# Design review: a nanobody against a Pseudomonas DUF2591 protein

The starting design was a nanobody (VHH) that sat across several strands and their acidic neighbouring loops on a DUF2591 domain-containing protein from the Pseudomonas aeruginosa group.

Target: MALHGSMVEVRASDLEGVALDWAVANAKTGKVLVFPEGEHFPPDGSISLNDDDFTLWLNDGEGDSEWWSPSTLWSQCGPLLDEHILSLRVAVEPKAGWEAVGGVKYSATAKDRDGCEKMAFGDTRMVATCRAVVEAELGALVSVPAELLC

Starting design: QVQLQESGGGLVQAGGSLRLSCAASGRTSSIFSMGWFRQAPGKEREFVATIILSSGSAYYTDSVKGRFTISRDNAKNTVYLQMNSLKPDDTAVYYCAANVNPGKIYRTAGKYNYWGQGTQVTVSS

A model of the two together, with the target as the first chain:
């Protein structure tokens, strides 16, 4: 049984996995579609959610699709970086070892529509990039389907 | 390097059922998804159903949704097409196809990498 309708507000800085990828899709296209069925194919470049298995798909306008996962696929993250990102850096640890975090983090800076810079962090460059794009386009709090947070 | 063999076709009365099988051999670990296409005389090969082998997620053309079910048994490297409530319009040669491109779902026949020889399904009125 597919569950529909529940939206949960999440900080952009906390998004990960498919919820982050969904938020990037929403930022990019303004609307994540229902996974296509039937004779009418969604437009080239649209992104659909399959609510049976909670996977995201980038459509080609001819009925074919590929996984949408810009947080893990450079072929999808790269264009986002080129279009939106002002800087992408290794984050500086403030003290020896960054004991609470445990690893090297990355920061990405994007500019929102008002010209304000938005900085986000992630364990990978792609996650930092995706979070920065989401925050710049959708704001610090983002509504996502609750099913994607499990 | 992948070979596909369909079986289970035959003659059936309208309203009846058939189950098609497609056994894959060779480099089966390279297969991302498998699908079924059909071709009636004088028509182009058309998409019926596809399944992602790792997740079991399945996708159907509208005319078969609710009547046909695609499934897989990864231990046997086999996919099935359970066809219920068959109609004369379902009469065709059914072809199994394998896609070895990770993260792709294809309804376009020309994008599938490997094909079986086909099995005839005939639905009498």

All structures and outcomes here were computed, and none was checked by experiment. Numbering is sequential along each chain, not by an antibody scheme, and residues belong to the binder unless marked as the target's.

CDR3 ran alongside a target strand, with Gly103 and Ile105 making backbone hydrogen bonds to target Trp67 and Ser65, while Lys104 and Lys111 formed salt bridges. Phe32 in CDR1 rested on target Trp67. In CDR2, Ile52 lay against target Trp57 and Tyr59 against target Phe35.

## 1. Position 103

The first variant put arginine in place of Gly103, whose backbone bonded to target Trp67. It ranked about level with the start and was not kept. Arginine preserved that bond and leaned on target Trp67 and Leu73, but Phe32 left that tryptophan and Lys111 lost its salt bridge to target Asp60. The gains and losses may have cancelled.

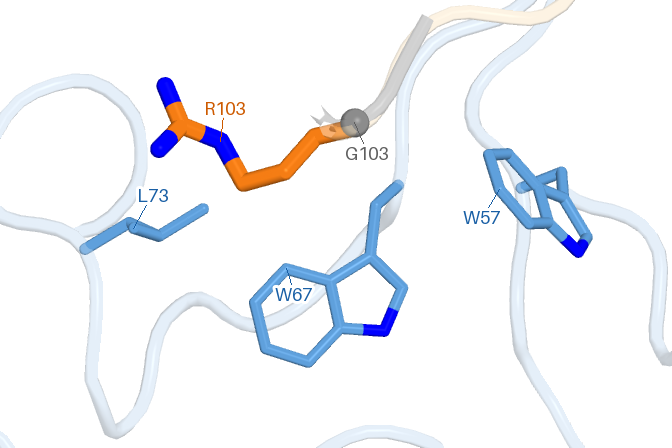
Arginine (orange) in place of Gly103 (gray), with target Trp57, Trp67 and Leu73 in blue. Each close-up shows one of several predicted models, with close polar atoms joined by dashes; the discussion ignores those that don't recur across predictions.

## 2. Positions 32 and 106

Glycine went in place of Phe32, which touched target Trp67, and alanine in place of Tyr106, which touched target Asp64. The variant ranked far worse and had no reliable pose. Lost aromatic packing was a likely cause, though either ring could have been responsible.

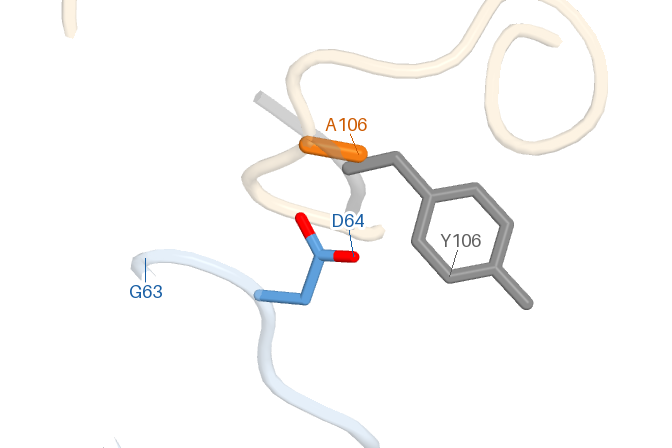
Alanine in place of Tyr106, beside target Gly63 and Asp64.

## 3. Positions 32 and 104

Valine stood in place of Phe32, the neighbour of target Trp67, and aspartate in place of Lys104, the salt-bridge partner of target Glu66. The pair underperformed badly in silico, leaving the complex uncertain. Aspartate may have repelled the glutamate, but the missing ring could also have mattered.

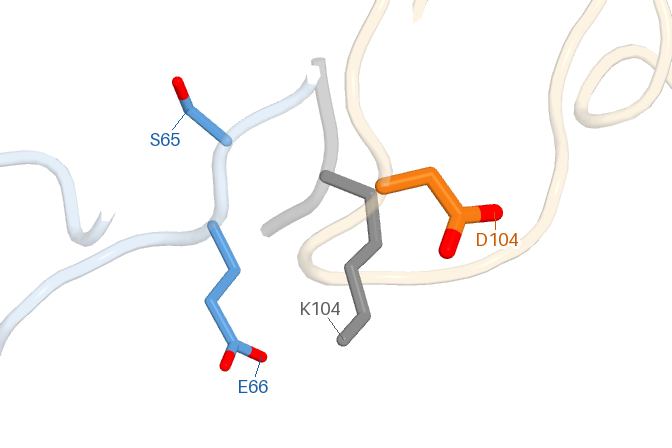
Aspartate in place of Lys104, laid onto the earlier pose, with target Ser65 and Glu66.

## 4. Positions 55 and 57

CDR2 received aspartate in place of Ser55, which grazed target Asp53, and glutamate in place of Ser57, which hydrogen-bonded to it. This was predicted to diminish binding greatly. No dependable pose emerged, plausibly because the added negative charge faced the target's acidic loop from Asp51 to Asp53.

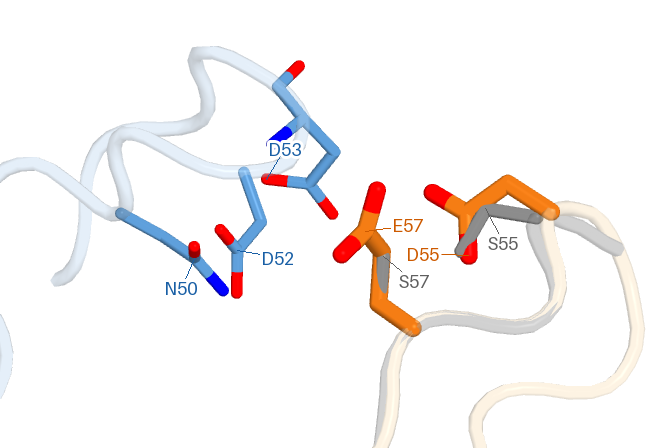
Aspartate in place of Ser55 and glutamate in place of Ser57, laid onto the earlier pose near target Asn50, Asp52 and Asp53.

## 5. Position 107

Lysine was tried in place of Arg107, which hydrogen-bonded to the backbone of target Pro36 and also met target Gly63 and Asp64. The variant was inferior by the score, and its placement was unsure. Since the charge was unchanged, arginine's reach and broad hydrogen-bonding tip probably mattered.

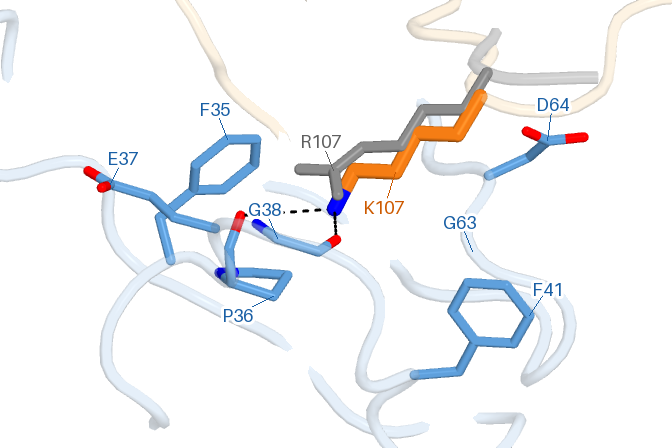
Lysine in place of Arg107, with target residues including Pro36, Gly63 and Asp64.

## 6. Position 105

Leucine went in place of Ile105, whose side chain lay on target Trp57. The variant ranked better and became the working design. Leucine kept that contact and the backbone bond to target Ser65, and also reached target Phe35. Its shape apparently suited this aromatic patch enough to outweigh the lost bonds from Lys65 to target Glu37 and from Arg107 to target Pro36.

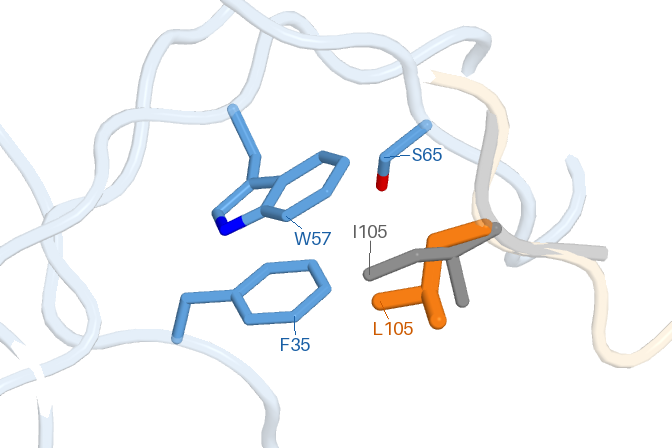
Leucine in place of Ile105, with target Phe35, Trp57 and Ser65.

## 7. Position 103

This variant carried valine in place of Gly103, the backbone partner of target Trp67. It fell far below the working design by the score and could not be placed with confidence. The larger arginine had been tolerated, so branching next to the backbone was a likelier problem than size.

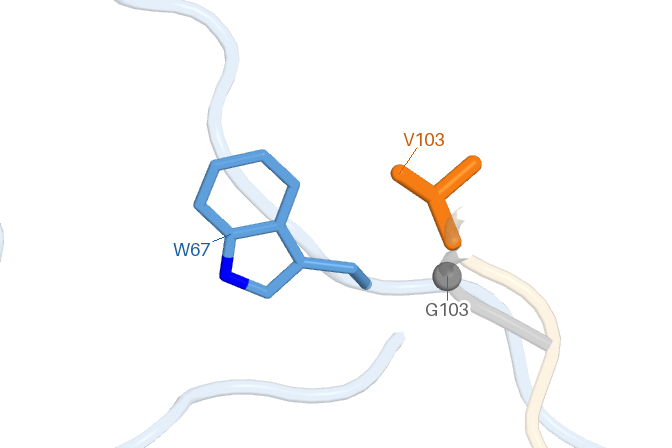
Valine in place of Gly103, beside target Trp67.

## 8. Positions 103 and 107

Threonine went in place of Gly103, beside target Trp67, and asparagine in place of Arg107, which now contacted target Glu37, Gly63 and Asp64. Together they were predicted to diminish binding sharply, and the pose was unresolved. Threonine branches like valine, and asparagine lacks arginine's length and charge, so either could have done harm.

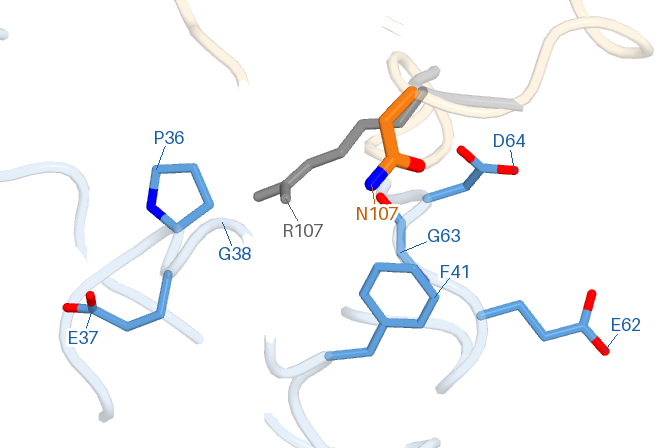
Asparagine in place of Arg107, laid onto the earlier pose near target Glu37, Gly63 and Asp64.

## 9. Position 105

Aspartate was tried in place of Leu105, which nestled against target Phe35 and Trp57. The variant ranked far worse, with no trustworthy pose. Burying a charge against those rings would probably have stripped it of water without supplying a partner.

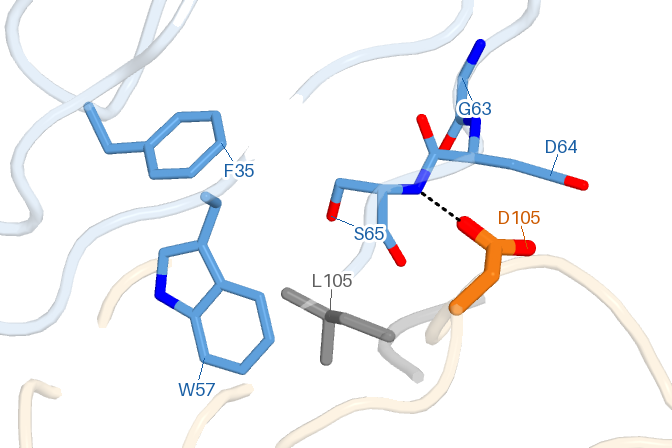
Aspartate in place of Leu105, near target Phe35, Trp57 and Asp64.

## 10. Position 57

Aspartate stood in place of Ser57, which hydrogen-bonded to target Asp53. This variant underperformed in silico. The bond gave way to close contact between like charges. That repulsion seemingly outweighed new bonds from Tyr60, Thr61 and Lys65 to target Gly38, Glu39 and Glu37, respectively.

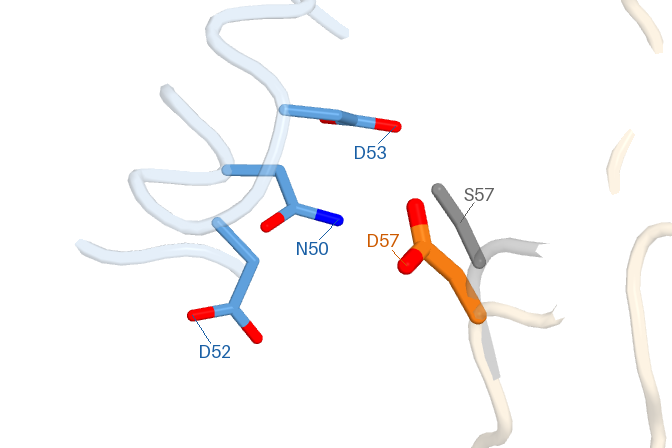
Aspartate in place of Ser57, with target Asn50, Asp52 and Asp53.

## 11. Positions 105 and 111

Arginine went in place of both Leu105, on target Phe35 and Trp57, and Lys111, salt-bridged to target Asp60 and Asp64. The result was far inferior by the score and lacked a credible pose. Charge on the aromatic patch was again the likelier culprit, although the replacements were not separated.

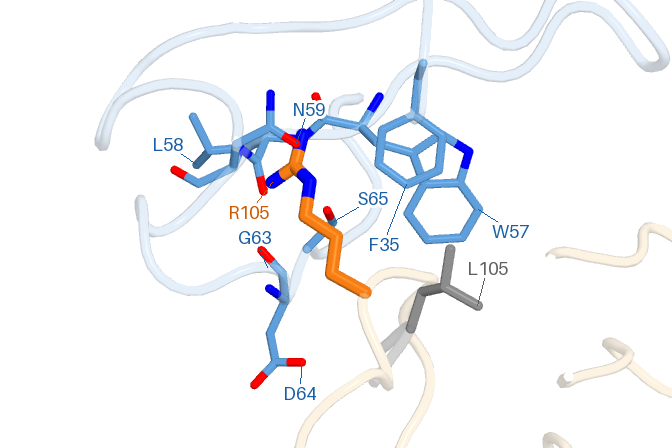
Arginine in place of Leu105, laid onto the earlier pose near target Phe35, Trp57 and Ser65.

## 12. Positions 57 and 59

This variant had glycine in place of Ser57, bonded to target Asp53, and isoleucine in place of Tyr59, which touched target Phe35 and hydrogen-bonded to target Asn50. It outperformed the working design in silico, and both replacements were carried forward.

Ile59 stayed on target Phe35, while Gly57 only brushed the acidic loop. Phe32 reached target Trp57 and Ser55 bonded to target Asp53, though Lys111 lost target Asp60. Smaller side chains may have let CDR2 settle differently, but neither replacement could be credited alone.

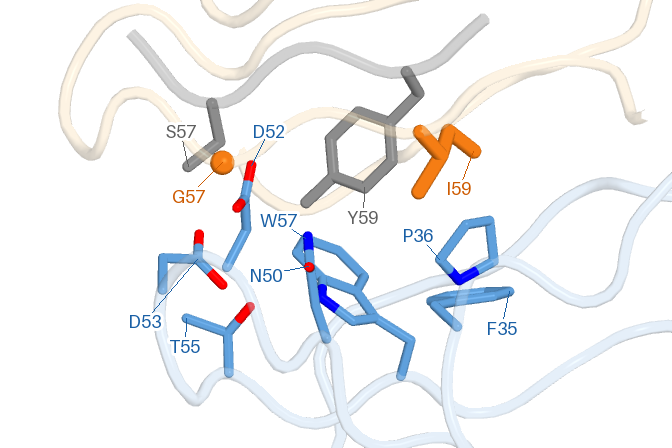
Glycine in place of Ser57 and isoleucine in place of Tyr59, near target Phe35, Asn50 and Asp53.

## 13. Positions 57 and 105

Leucine went in place of Gly57, which skimmed the acidic loop, and tyrosine in place of Leu105, on target Phe35 and Trp57. The variant ranked far worse. Both new side chains met target Trp57, but position 105 lost target Phe35, and Ser55 and Ala58 lost their bonds to the acidic loop. Extra bulk may have shifted CDR2, at a cost that added contacts from Arg107 and Lys111 did not repay.

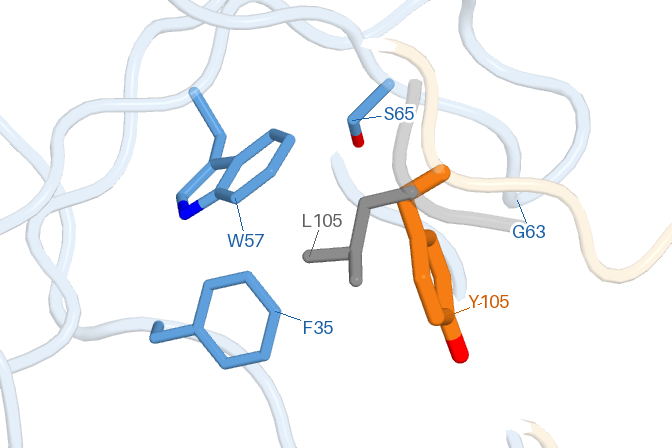
Tyrosine in place of Leu105, with target Phe35, Trp57, Gly63 and Ser65.

## 14. Positions 59 and 108

Phenylalanine stood in place of Ile59, on target Phe35, and leucine in place of Thr108, which hydrogen-bonded to target Asp64. The pair was predicted to boost binding and entered the working design.

Phe59 spanned target Phe35, Asn50 and Trp57, and Leu108 found target Phe41. Framework Phe47 joined in on target Phe35, Ala58 bonded to target Asn50 and Lys65 paired with target Asp51, while Ser55 and Asp62 lost contacts. Broader nonpolar packing probably helped, though each replacement's share was unknown.

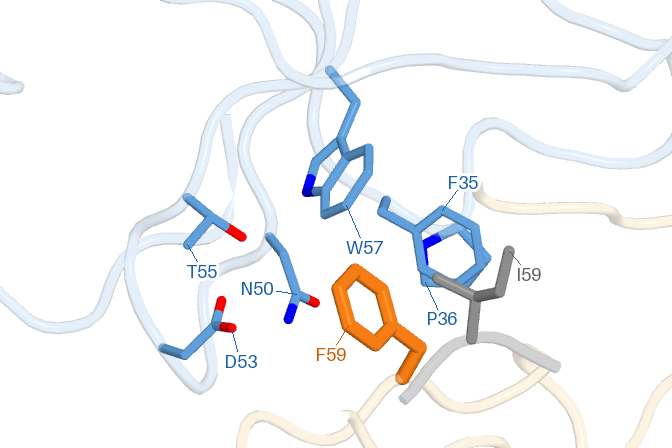
Phenylalanine in place of Ile59, near target Phe35, Asn50 and Trp57.

## 15. Position 102

Aspartate was tried in place of Pro102, which had no lasting contact with the target. The variant underperformed severely in silico and gave no reliable pose. Contacts did not explain this. Proline may have held CDR3 in shape, or the acidic target may have disfavored the added charge.

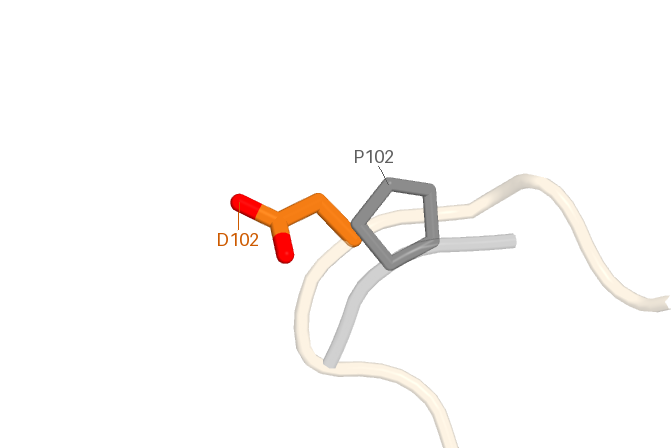
Aspartate in place of Pro102, with no target residue near enough to draw.

## 16. Positions 103 and 110

Arginine went in place of Gly103, bonded to target Trp67, and asparagine in place of Gly110, which had no consistent target partner. The ranking was essentially unchanged, and neither was kept. Arg103 retained the backbone bond and lay on target Trp67, but Phe32 lost both target tryptophans, suggesting another even trade. Asn110 found no steady partner.

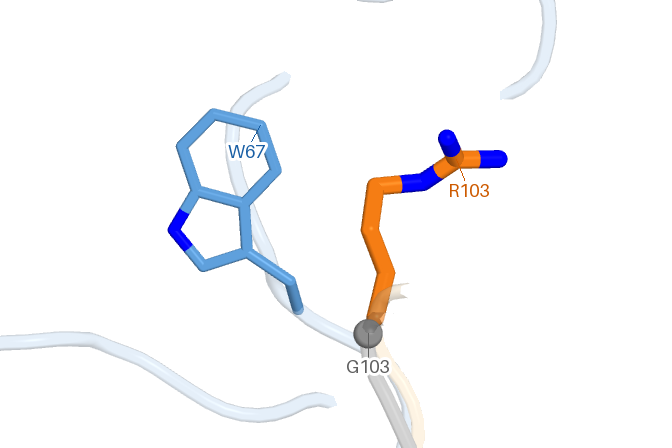
Arginine in place of Gly103, beside target Trp67.

## 17. Position 59

This variant put histidine in place of Phe59, which covered target Phe35, Asn50 and Trp57. It ranked far worse. Histidine hydrogen-bonded to target Asn50 but lost target Trp57. The contacts recently gained by Phe47, Ala58 and Lys65 also vanished, while those of Ser55 and Asp62 returned. A nonpolar ring appeared to be worth more here than a hydrogen bond.

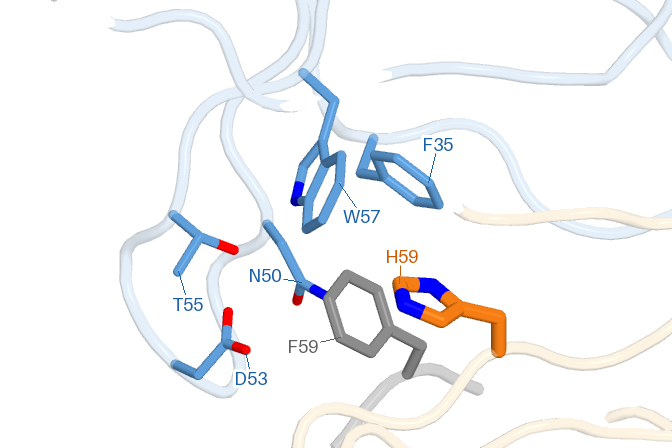
Histidine in place of Phe59, near target Phe35, Asn50 and Trp57.

## The resulting design

The best design was variant 14, which ranked far better than the start and had a confidently predicted interface. It carried glycine in place of Ser57, phenylalanine in place of Tyr59, and leucine in place of both Ile105 and Thr108.

Final design: QVQLQESGGGLVQAGGSLRLSCAASGRTSSIFSMGWFRQAPGKEREFVATIILSSGGAFYTDSVKGRFTISRDNAKNTVYLQMNSLKPDDTAVYYCAANVNPGKLYRLAGKYNYWGQGTQVTVSS

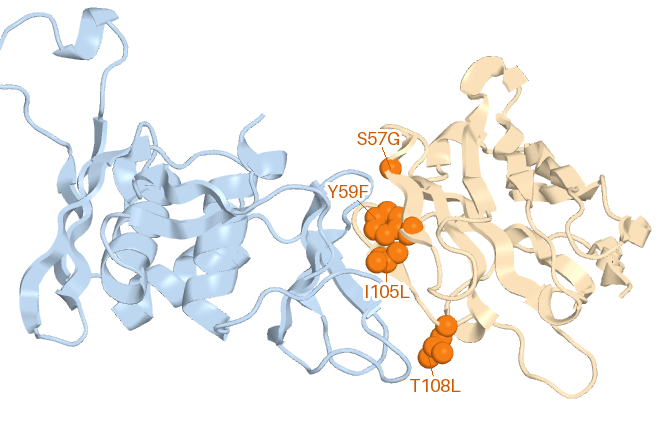
The whole final complex, with the target pale blue, the binder pale orange and the side chains that differ from the start as orange spheres.

## What the target wants

The predictions favor nonpolar cover over target Phe35 and Trp57, supplied by leucine at 105 and phenylalanine at 59, with Phe32, Phe47 and Ile52 around them. Leucine at 108 extended that cover to target Phe41, and glycine at 57 left room by the acidic loop, although each was tested only in a pair.

They also favor keeping the CDR3 backbone paired with target Ser65 and Trp67, with proline at 102 and glycine at 103, where arginine was tolerated without gain. Basic side chains should face the surrounding acids: Lys104 at target Glu66, Lys111 at target Asp64, and arginine rather than lysine at 107, which ended up paired with target Glu37.

The predictions disfavor charge at 105, histidine at 59, acids at 57 or 102, and branching next to the backbone at 103. Paired replacements also warn, less directly, against added bulk at 57 and 105 and against removing the rings of Phe32 and Tyr106.